Engineer: The target is a DUF424 domain-containing protein, or possibly one domain of it. The site is largely a strand surface with neighbouring loops and helices, and the binder is an antibody Fv.

Target sequence: MAALVNGTTKTLSGSDPMPELLLNERDTAKGRLVSVCDADVLGEEFERGEVSLSIDPAFYDGPTADPQAVLDSLVRCDVANLVGNRAVGLAVEQGLVREESVLEFDGTRHAQLLRM

Starting design: VH: QVQLQESGPGLVKPSETLSLTCTVSGGPDTNITYWRGWIRQPPGKGLEWIGSIQHSSPFPYNPSLKSRVTISVDTSKNQFSLKMNSMTAADTAVYYCARLPALYPFMKPRNPDGVKDYWGQGTLVTVSS VL: QSALTQPPSVSGAPGQRVAISCTGSSANIGEYGFVHWYQQLPRTAPKLLIYGNSKRPSGVPDRFSGSQSGTSASLVITGLQPEDEADYFCQSIDVDDFTIVFGTGTKVTVL

Computed backbone of the complex, before any changes:
């Protein structure tokens, strides 16, 4: 198969295939709220200990966006919620989120960005 | 089981800094699904969330208090602390430390029977000359 | 500032039913709002009574029940007992800024 669906991944810059990013932007009474989600975790559930993290499409679904559009949105937001190894990794690499603030679940990562 | 106890001064002068410490005892509970934080209650009034910390990560503080509040953790002593600057008479309240289940809209307990909250007994802090 | 609104007090005789409302906004109660309820007996810390709108932690009697509809939640106490005389607070998380929001509190008086 073109990508062994369980074992072979396309190499992108020497890494596993990267999912598309979903970007949801909203203006609220309290400022600009942004949600960024890896497309492959949407609707999934992840666990760590006695807690589950559910990636609700009603909250996280949005148009696909390239990494630069995501970064531009994150630097302008008041609050951001990030779910997925790519979404969180992008924010950590750019210094928008400290690695110590990342919550790790079995199979994904979650972080918040607060500018208030 | 797990117990929380506040310690710190019961009387603070106006404009001074409140410093409280919460000591966790009765065994280690390092479950990352719990938020540790501070809640206050002015006499005869309701509960007000001051702020929290999960792991060593900064998490939302009450926006109306954020500029005056710092919450920190000392894992070697199994303690977490509150500092609140520029105290006024309006800050007179019972201060509770708490360890509460993660209550994010999309972060839920897996086992309903295992859900438990932990609170200190509360300490009255009076701000007076 | 953005407290959830509760009636200041409700009362009932032993054995009766009382209901406590908790009203918020779509940001803190509604599509994504999970409402939790705490009981605070006199001179004690609050204790979790209901979480996730309607679920009871272990040890909470089934005469306590919770529900949510629209931007409001309700705590119902059936078979009211003298020991139920306490303050009751709802609590949610505001999904716009992820801050924790408590209700204004309701004193239940058993007549």
């Amino acid at each position: 198969m073109a990508a062994l669906v369980n074992g072979t991944t396309k190499t992108l810059s020497g890494s596993d295939p990267m999912p598309e990013l979903l970007l949801n932007e909203r203006d609220t009474a309290k400022g600009r709220l942004v949600s960024v989600c890896d497309a492959d975790v949407l609707g999934e559930e992840f666990e760590r200990g006695e807690v589950s993290l559910s990636i609700d499409p009603a909250f996280y679904d949005g148009p696909t966006a390239d990494p630069q559009a995501v970064l531009d949105s994150l630097v302008r937001c008041d609050v951001a919620n990030l779910v997925g190894n790519r979404a969180v990794g992008l924010a950590v690499e750019q210094g928008l989120v400290r690695e110590e603030s990342v919550l790790e679940f079995d199979g994904t990562r979650h972080a918040q960005l607060l500018r208030m | 089981q797990v117990q929380l106890q506040e310690s710190g001064p019961g009387l603070v002068k106006p404009s001074e800094t409140l410093s409280l410490t919460c000591t966790v005892s009765g065994g280690p509970d390092t479950n990352i699904t719990y938020w540790r934080g501070w809640i206050r209650q002015p006499p005869g009034k309701g509960l007000e969330w001051i702020g929290s910390i999960q792991h060593s990560s900064p998490f939302p503080y009450n926006p109306s208090l954020k500029s005056r509040v710092t919450i920190s953790v000392d894992t070697s002593k199994n303690q977490f602390s509150l500092k609140m600057n520029s105290m006024t008479a309006a800050d007179t309240a019972v201060y509770y430390c708490a360890r509460l289940p993660a209550l994010y809209p999309f972060m839920k307990p897996r086992n309903p029977d295992g859900v438990k909250d932990y609170w200190g007994q509360g300490t009255l802090v009076t701000v007076s000359s | 500032q953005s407290a959830l609104t509760q009636p200041p007090s409700v009362s009932g005789a032993p054995g009766q039913r009382v209901a406590i409302s908790c009203t918020g906004s779509s940001a803190n109660i509604g599509e994504y709002g999970f409402v939790h309820w705490y009981q605070q007996l006199p001179r004690t810390a609050p204790k979790l009574l209901i979480y996730g709108n309607s679920k009871r932690p272990s040890g909470v009697p089934d005469r306590f029940s919770g529900s949510q509809s629209g931007t409001s939640a309700s705590l119902v106490i059936t078979g009211l007992q003298p020991e139920d005389e306490a303050d009751y607070f709802c609590q949610s998380i505001d999904v716009d800024d992820f801050t924790i929001v408590f209700g204004t509190g309701t004193k239940v008086t058993v007549l």

How should I read the results?

Analyst: All structures and binding outcomes here are computed predictions, not measurements. Binder residues are marked HC (heavy chain) or LC (light chain), and numbering is sequential along each chain.

Engineer: What about HC T33K, in CDR-H1, with HC F106T, in CDR-H3?

Analyst: The pair is expected to reduce affinity. HC Thr33 originally rests against target Val51, while HC Phe106 meets target Phe59 and pairs its backbone with target Ser54. The mutant has no reliable placement, so the cause is unclear.

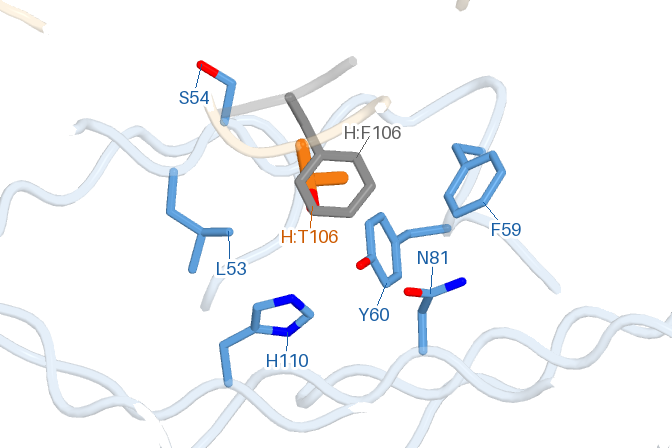
HC F106T near target Ser54 and Phe59, with the old side chain gray, the new one orange and target residues blue. In every panel, a dashed line is a polar contact in that particular model; the description keeps to bonds found in a majority of the models.

Engineer: And HC T33L, S57L, F106N and R110D?

Analyst: The modelled interface deteriorates, and no dependable pose emerges. HC Arg110, in CDR-H3, starts with a salt bridge to target Glu47 and hydrogen bonds to the backbone of target Gly49 and Glu50. Aspartate could be repelled by this acidic patch, though the other replacements may also contribute.

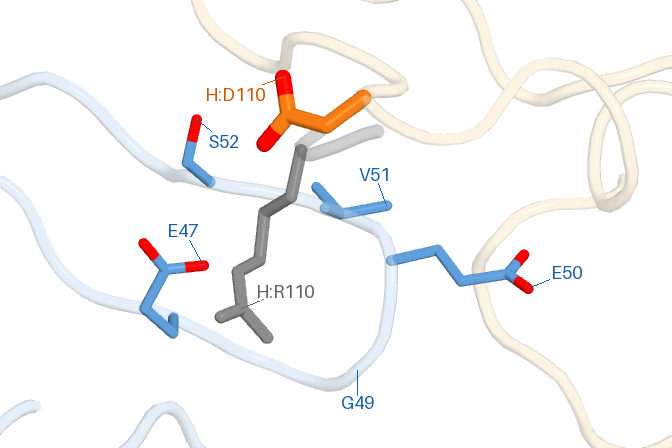
HC R110D with target Glu47, Gly49 and Glu50.

Engineer: Suppose HC P58G, F106I and R110S come with LC D96S.

Analyst: This is also expected to reduce affinity. Serine cannot reproduce the HC Arg110 salt bridge, and glycine may loosen CDR-H2. With the pose uncertain, both explanations are tentative.

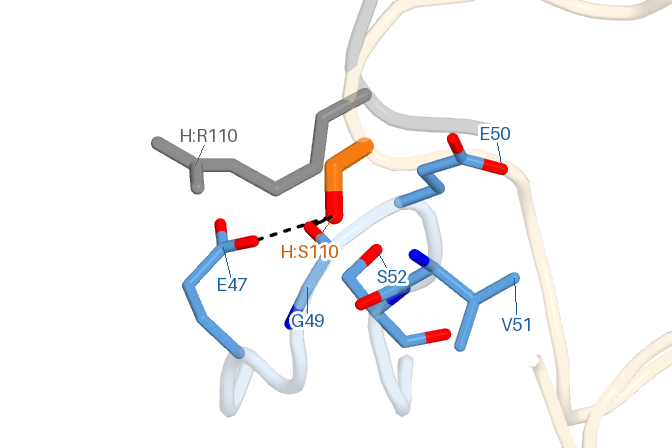
HC R110S with target Glu47, Glu50 and Val51.

Engineer: What do HC I32Q, Y104Q, K108F and N111Y do?

Analyst: The modelled interface deteriorates. Beforehand, HC Ile32 leans on target Arg48, HC Lys108 pairs its backbone with target Ser52, and the other two only graze the target. This mutant cannot be placed reliably either, so no single replacement can be blamed.

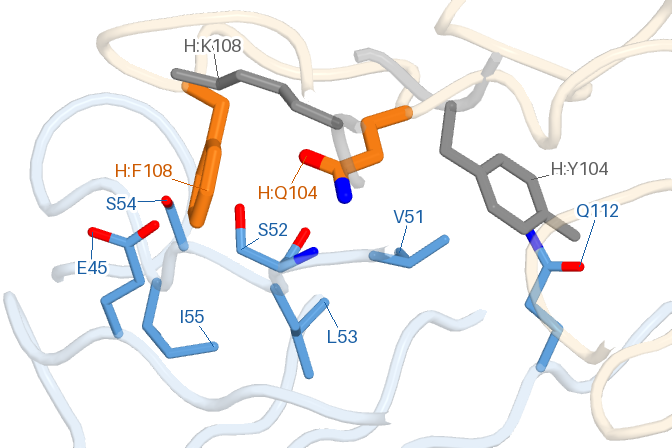
HC K108F and Y104Q, overlaid on the earlier pose, with target Ser52, Ser54 and Gln112.

Engineer: How about HC S57N, in CDR-H2, with HC F106Y?

Analyst: Predicted affinity is essentially unchanged. HC Asn57 adds a hydrogen bond to target Ser101. HC Tyr106 keeps the backbone pairing, leaves target Phe59 and hydrogen-bonds to target Asn81 and Gln112. Such bonds may only repay the cost of displacing water. The starting sequence remains the working design.

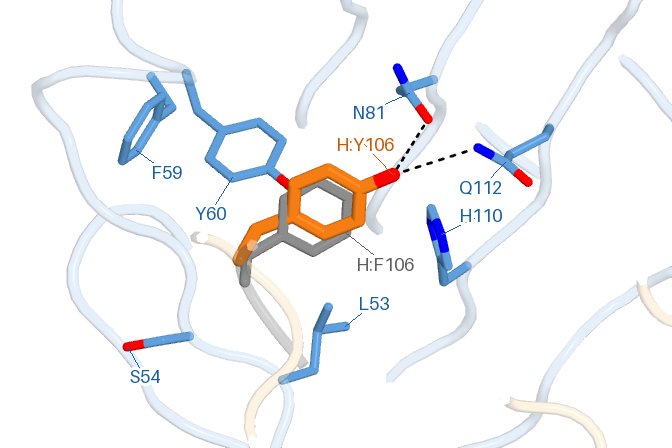
HC F106Y with target Ser54, Phe59, Asn81 and Gln112.

Engineer: What happens with HC M107F and G114S, both in CDR-H3?

Analyst: They are expected to enhance affinity. HC Met107 touches target Val51 and Phe105, whereas phenylalanine lies against target Leu53, Leu103 and Phe105. A rigid aromatic ring plausibly covers this hydrophobic patch better. HC Ser114 also reaches target Glu50, where glycine has no steady contact, so either may help. This becomes the working design.

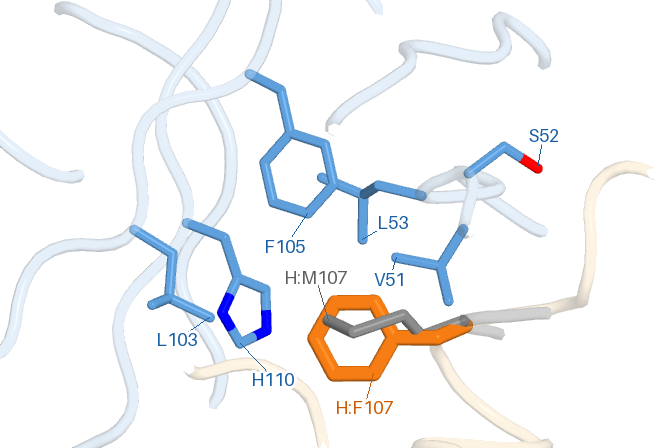
HC M107F with target Leu53, Leu103 and Phe105.

Engineer: On that background, what about HC P58R, P60Y and F106G with LC D96A?

Analyst: The modelled interface improves, and the pose shifts. In CDR-H2, HC Pro58 simply rests against target Gln112. Arginine hydrogen-bonds to the backbone of target Ser101 and His110, and to the His110 and Gln112 side chains. HC Tyr60 gives up proline's contact with target Met116 and bonds to target Gln112. HC Gly106 retains the backbone pairing, and LC Ala96 still touches target Thr28 and Lys30. The new polar network is a plausible reason, though its effect is not isolated. All four enter the working design.

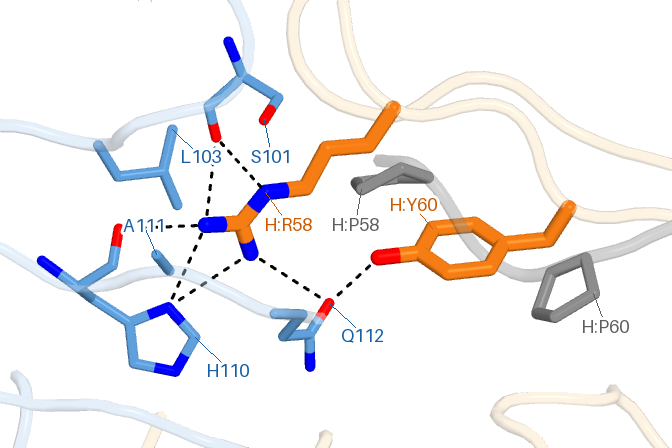
HC P58R and P60Y, with the old binder overlaid on the new pose, near target Ser101, His110 and Gln112.

Engineer: And HC I32T and G106K with LC F98R and T99L?

Analyst: These are expected to reduce affinity sharply, and the pose becomes unreliable. In the working design, LC Phe98 of CDR-L3 covers target Val79, Asn81, Gln112 and Leu114. Arginine may suit that partly hydrophobic surface poorly, and HC Thr32 offers less nonpolar bulk toward target Val51. The individual effects cannot be separated.

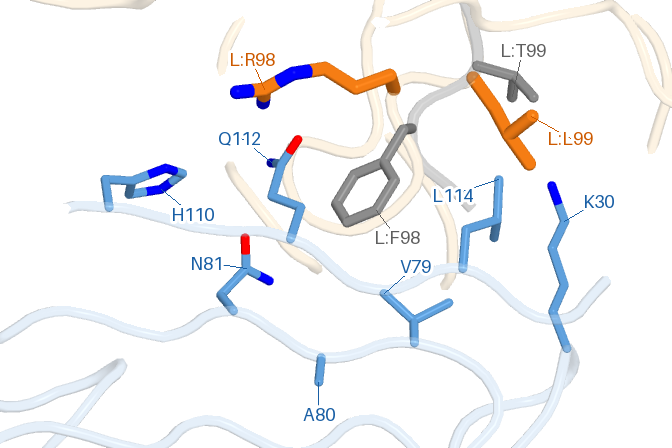
LC F98R and T99L, overlaid on the earlier pose, with target Lys30, Val79 and Leu114.

Engineer: What of HC K108N with LC D94E?

Analyst: The modelled interface deteriorates. HC Asn108 keeps the pairing with target Ser52 and adds a bond to target Ser54, while LC Glu94 preserves aspartate's salt bridge with target Lys30. Some neighbouring contacts go and others appear, without clearly explaining the decline.

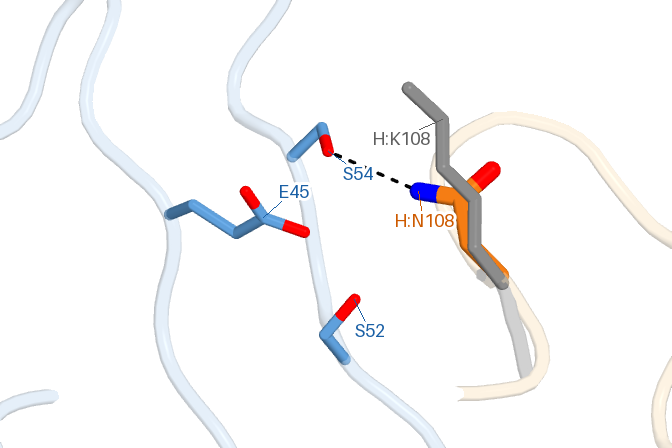
HC K108N with target Glu45, Ser52 and Ser54.

Engineer: How does HC N31R with R110Q fare?

Analyst: The mutant is expected to reduce affinity substantially. HC residue 31 only brushes target Glu50 either way. HC Gln110 keeps the backbone pairing with Glu50 but loses the salt bridge to target Glu47 and the bond to target Gly49. That suggests arginine's charge and reach matter on this acidic edge.

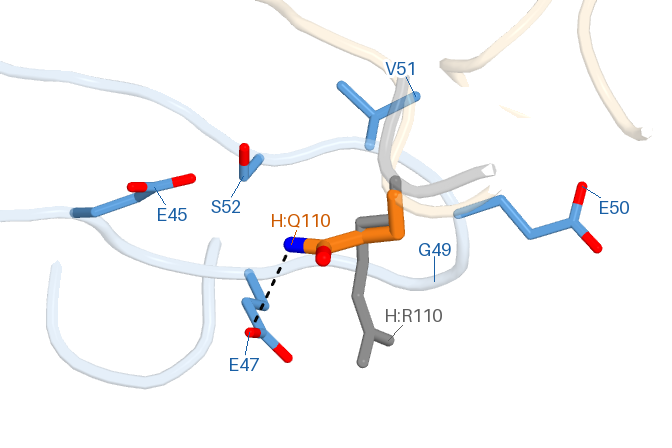
HC R110Q with target Glu47, Gly49 and Glu50.

Engineer: What if HC R58P and LC A96D restore those two starting residues?

Analyst: The modelled interface deteriorates. HC Pro58 touches target Leu114 but cannot donate arginine's hydrogen bonds. LC Asp96 keeps alanine's contact with target Thr28 and loses the one with target Lys30. The missing arginine network seems the likelier cause.

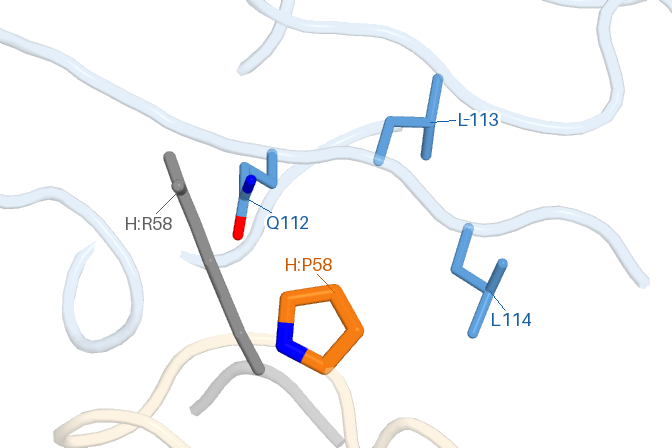
HC R58P, with the old binder overlaid on the new pose, near target Gln112 and Leu114.

Engineer: And HC Y60F with LC V95L?

Analyst: The modelled interface deteriorates markedly. Without the hydroxyl, HC Phe60 loses the bond to target Gln112 and rests against target Leu114, which LC Phe98 no longer touches. LC residue 95 stays marginal to the interface. The hydroxyl therefore looks valuable, although the larger leucine could also disturb CDR-L3.

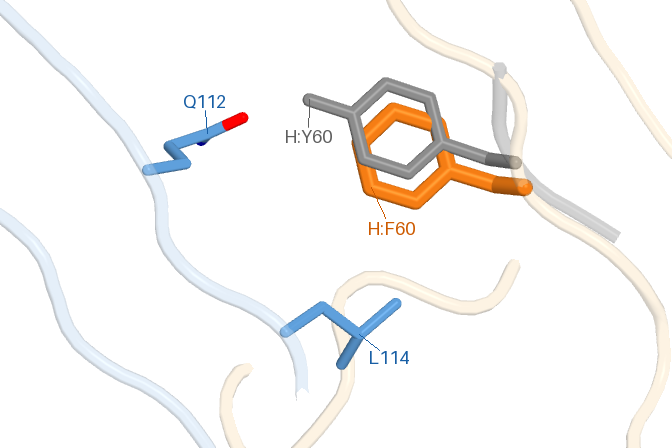
HC Y60F with target Gln112 and Leu114.

Engineer: What follows from HC R58Q and F107L?

Analyst: They are expected to reduce affinity greatly. HC Gln58 touches target Ser101 but makes none of arginine's hydrogen bonds. HC Leu107 holds on to target Phe105 while losing target Val51, Leu53, Leu103 and His110. Both side chains may be too small for their predecessors' roles.

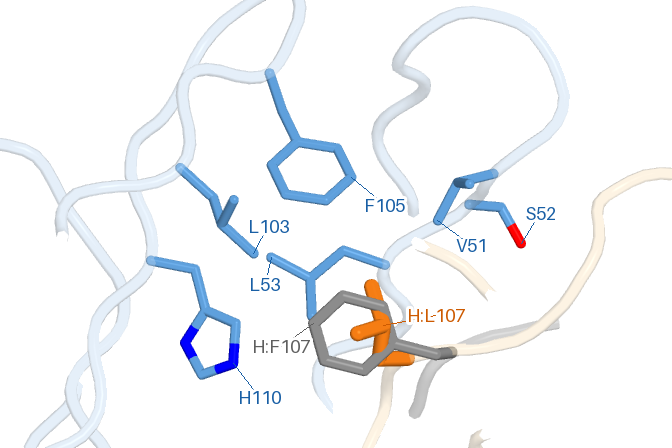
HC F107L with target Leu53, Leu103 and Phe105.

Engineer: How about HC Y60I with LC D94T?

Analyst: Again the modelled interface deteriorates sharply. HC Ile60 trades the bond to target Gln112 for contact with target Leu114 and Met116, and HC Arg58 loses its bonds to the backbone of target Ser101 and His110. LC Thr94 gives up the salt bridge with target Lys30. As with phenylalanine, nonpolar contact at HC position 60 seems a poor substitute for the hydroxyl, though the LC replacement may share responsibility.

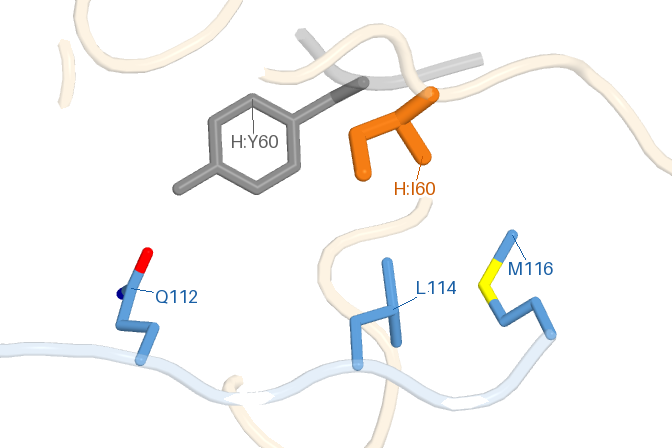
HC Y60I with target Gln112, Leu114 and Met116.

Engineer: And LC D97N with F98S?

Analyst: This mutant is expected to reduce affinity. LC Asn97 loses aspartate's salt bridge to target Lys30, and LC Ser98 retains only target Leu114 from the surface that phenylalanine covers. Lost charge, lost burial or both could account for it.

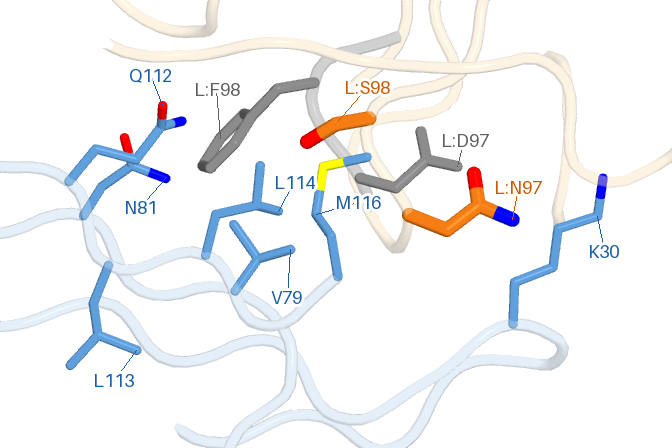
LC F98S and D97N with target Lys30, Val79, Asn81 and Leu114.

Engineer: What about HC G106E with LC D94S?

Analyst: The modelled interface improves. HC Glu106 keeps the backbone pairing with target Ser54 and adds hydrogen bonds to target Tyr60 and His110, whose side chains can donate to a carboxylate. LC Ser94 exchanges the salt bridge with target Lys30 for a hydrogen bond, while LC Asp97 still supplies a charge there. The glutamate may drive the gain, but it is not tried alone. Both join the working design.

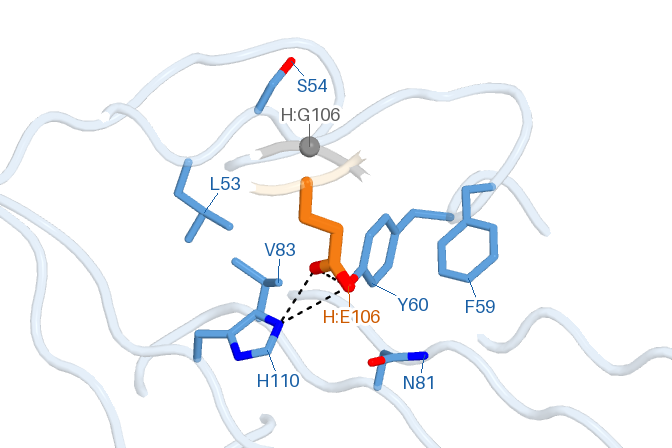
HC G106E with target Ser54, Tyr60 and His110.

Engineer: Which design comes out best overall?

Analyst: That last mutant, which carries HC P58R, P60Y, F106E, M107F and G114S with LC D94S and D96A. Together they are expected to enhance affinity greatly over the start, though the predicted interface is only moderately confident.

Final design: VH: QVQLQESGPGLVKPSETLSLTCTVSGGPDTNITYWRGWIRQPPGKGLEWIGSIQHSSRFYYNPSLKSRVTISVDTSKNQFSLKMNSMTAADTAVYYCARLPALYPEFKPRNPDSVKDYWGQGTLVTVSS VL: QSALTQPPSVSGAPGQRVAISCTGSSANIGEYGFVHWYQQLPRTAPKLLIYGNSKRPSGVPDRFSGSQSGTSASLVITGLQPEDEADYFCQSISVADFTIVFGTGTKVTVL

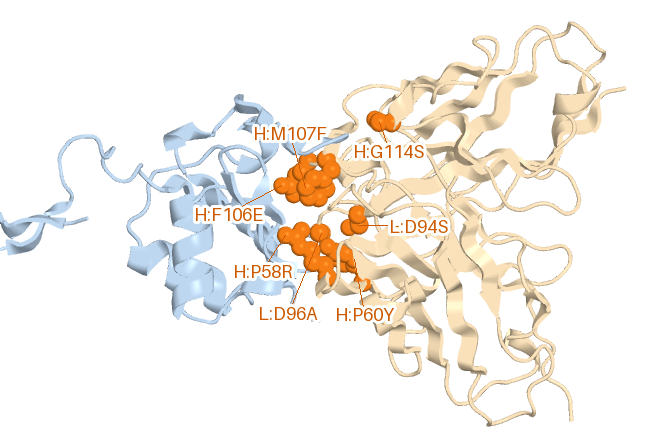
The final complex, with the target pale blue, the binder pale orange and side chains that differ from the start as orange spheres.

Engineer: So what does this target want from a binder?

Analyst: The predictions favor a CDR-H3 that pairs its backbone with target Glu50, Ser52 and Ser54. From that loop, they favor arginine at HC 110 facing target Glu47, phenylalanine at HC 107 over target Leu53, Leu103 and Phe105, and glutamate at HC 106 reaching target Tyr60 and His110. In CDR-H2, they favor the long donor HC Arg58 toward target Ser101 and His110, and the hydroxyl of HC Tyr60 toward target Gln112. In CDR-L3, they favor an aromatic ring at LC 98 against target Val79 and Leu114, with LC Asp97 and Ser94 meeting target Lys30.

They disfavor removing either arginine, shrinking the phenylalanines at HC 107 or LC 98, or making HC 60 purely nonpolar. Since every mutant combines replacements, these preferences are inferences, strongest where several mutants agree.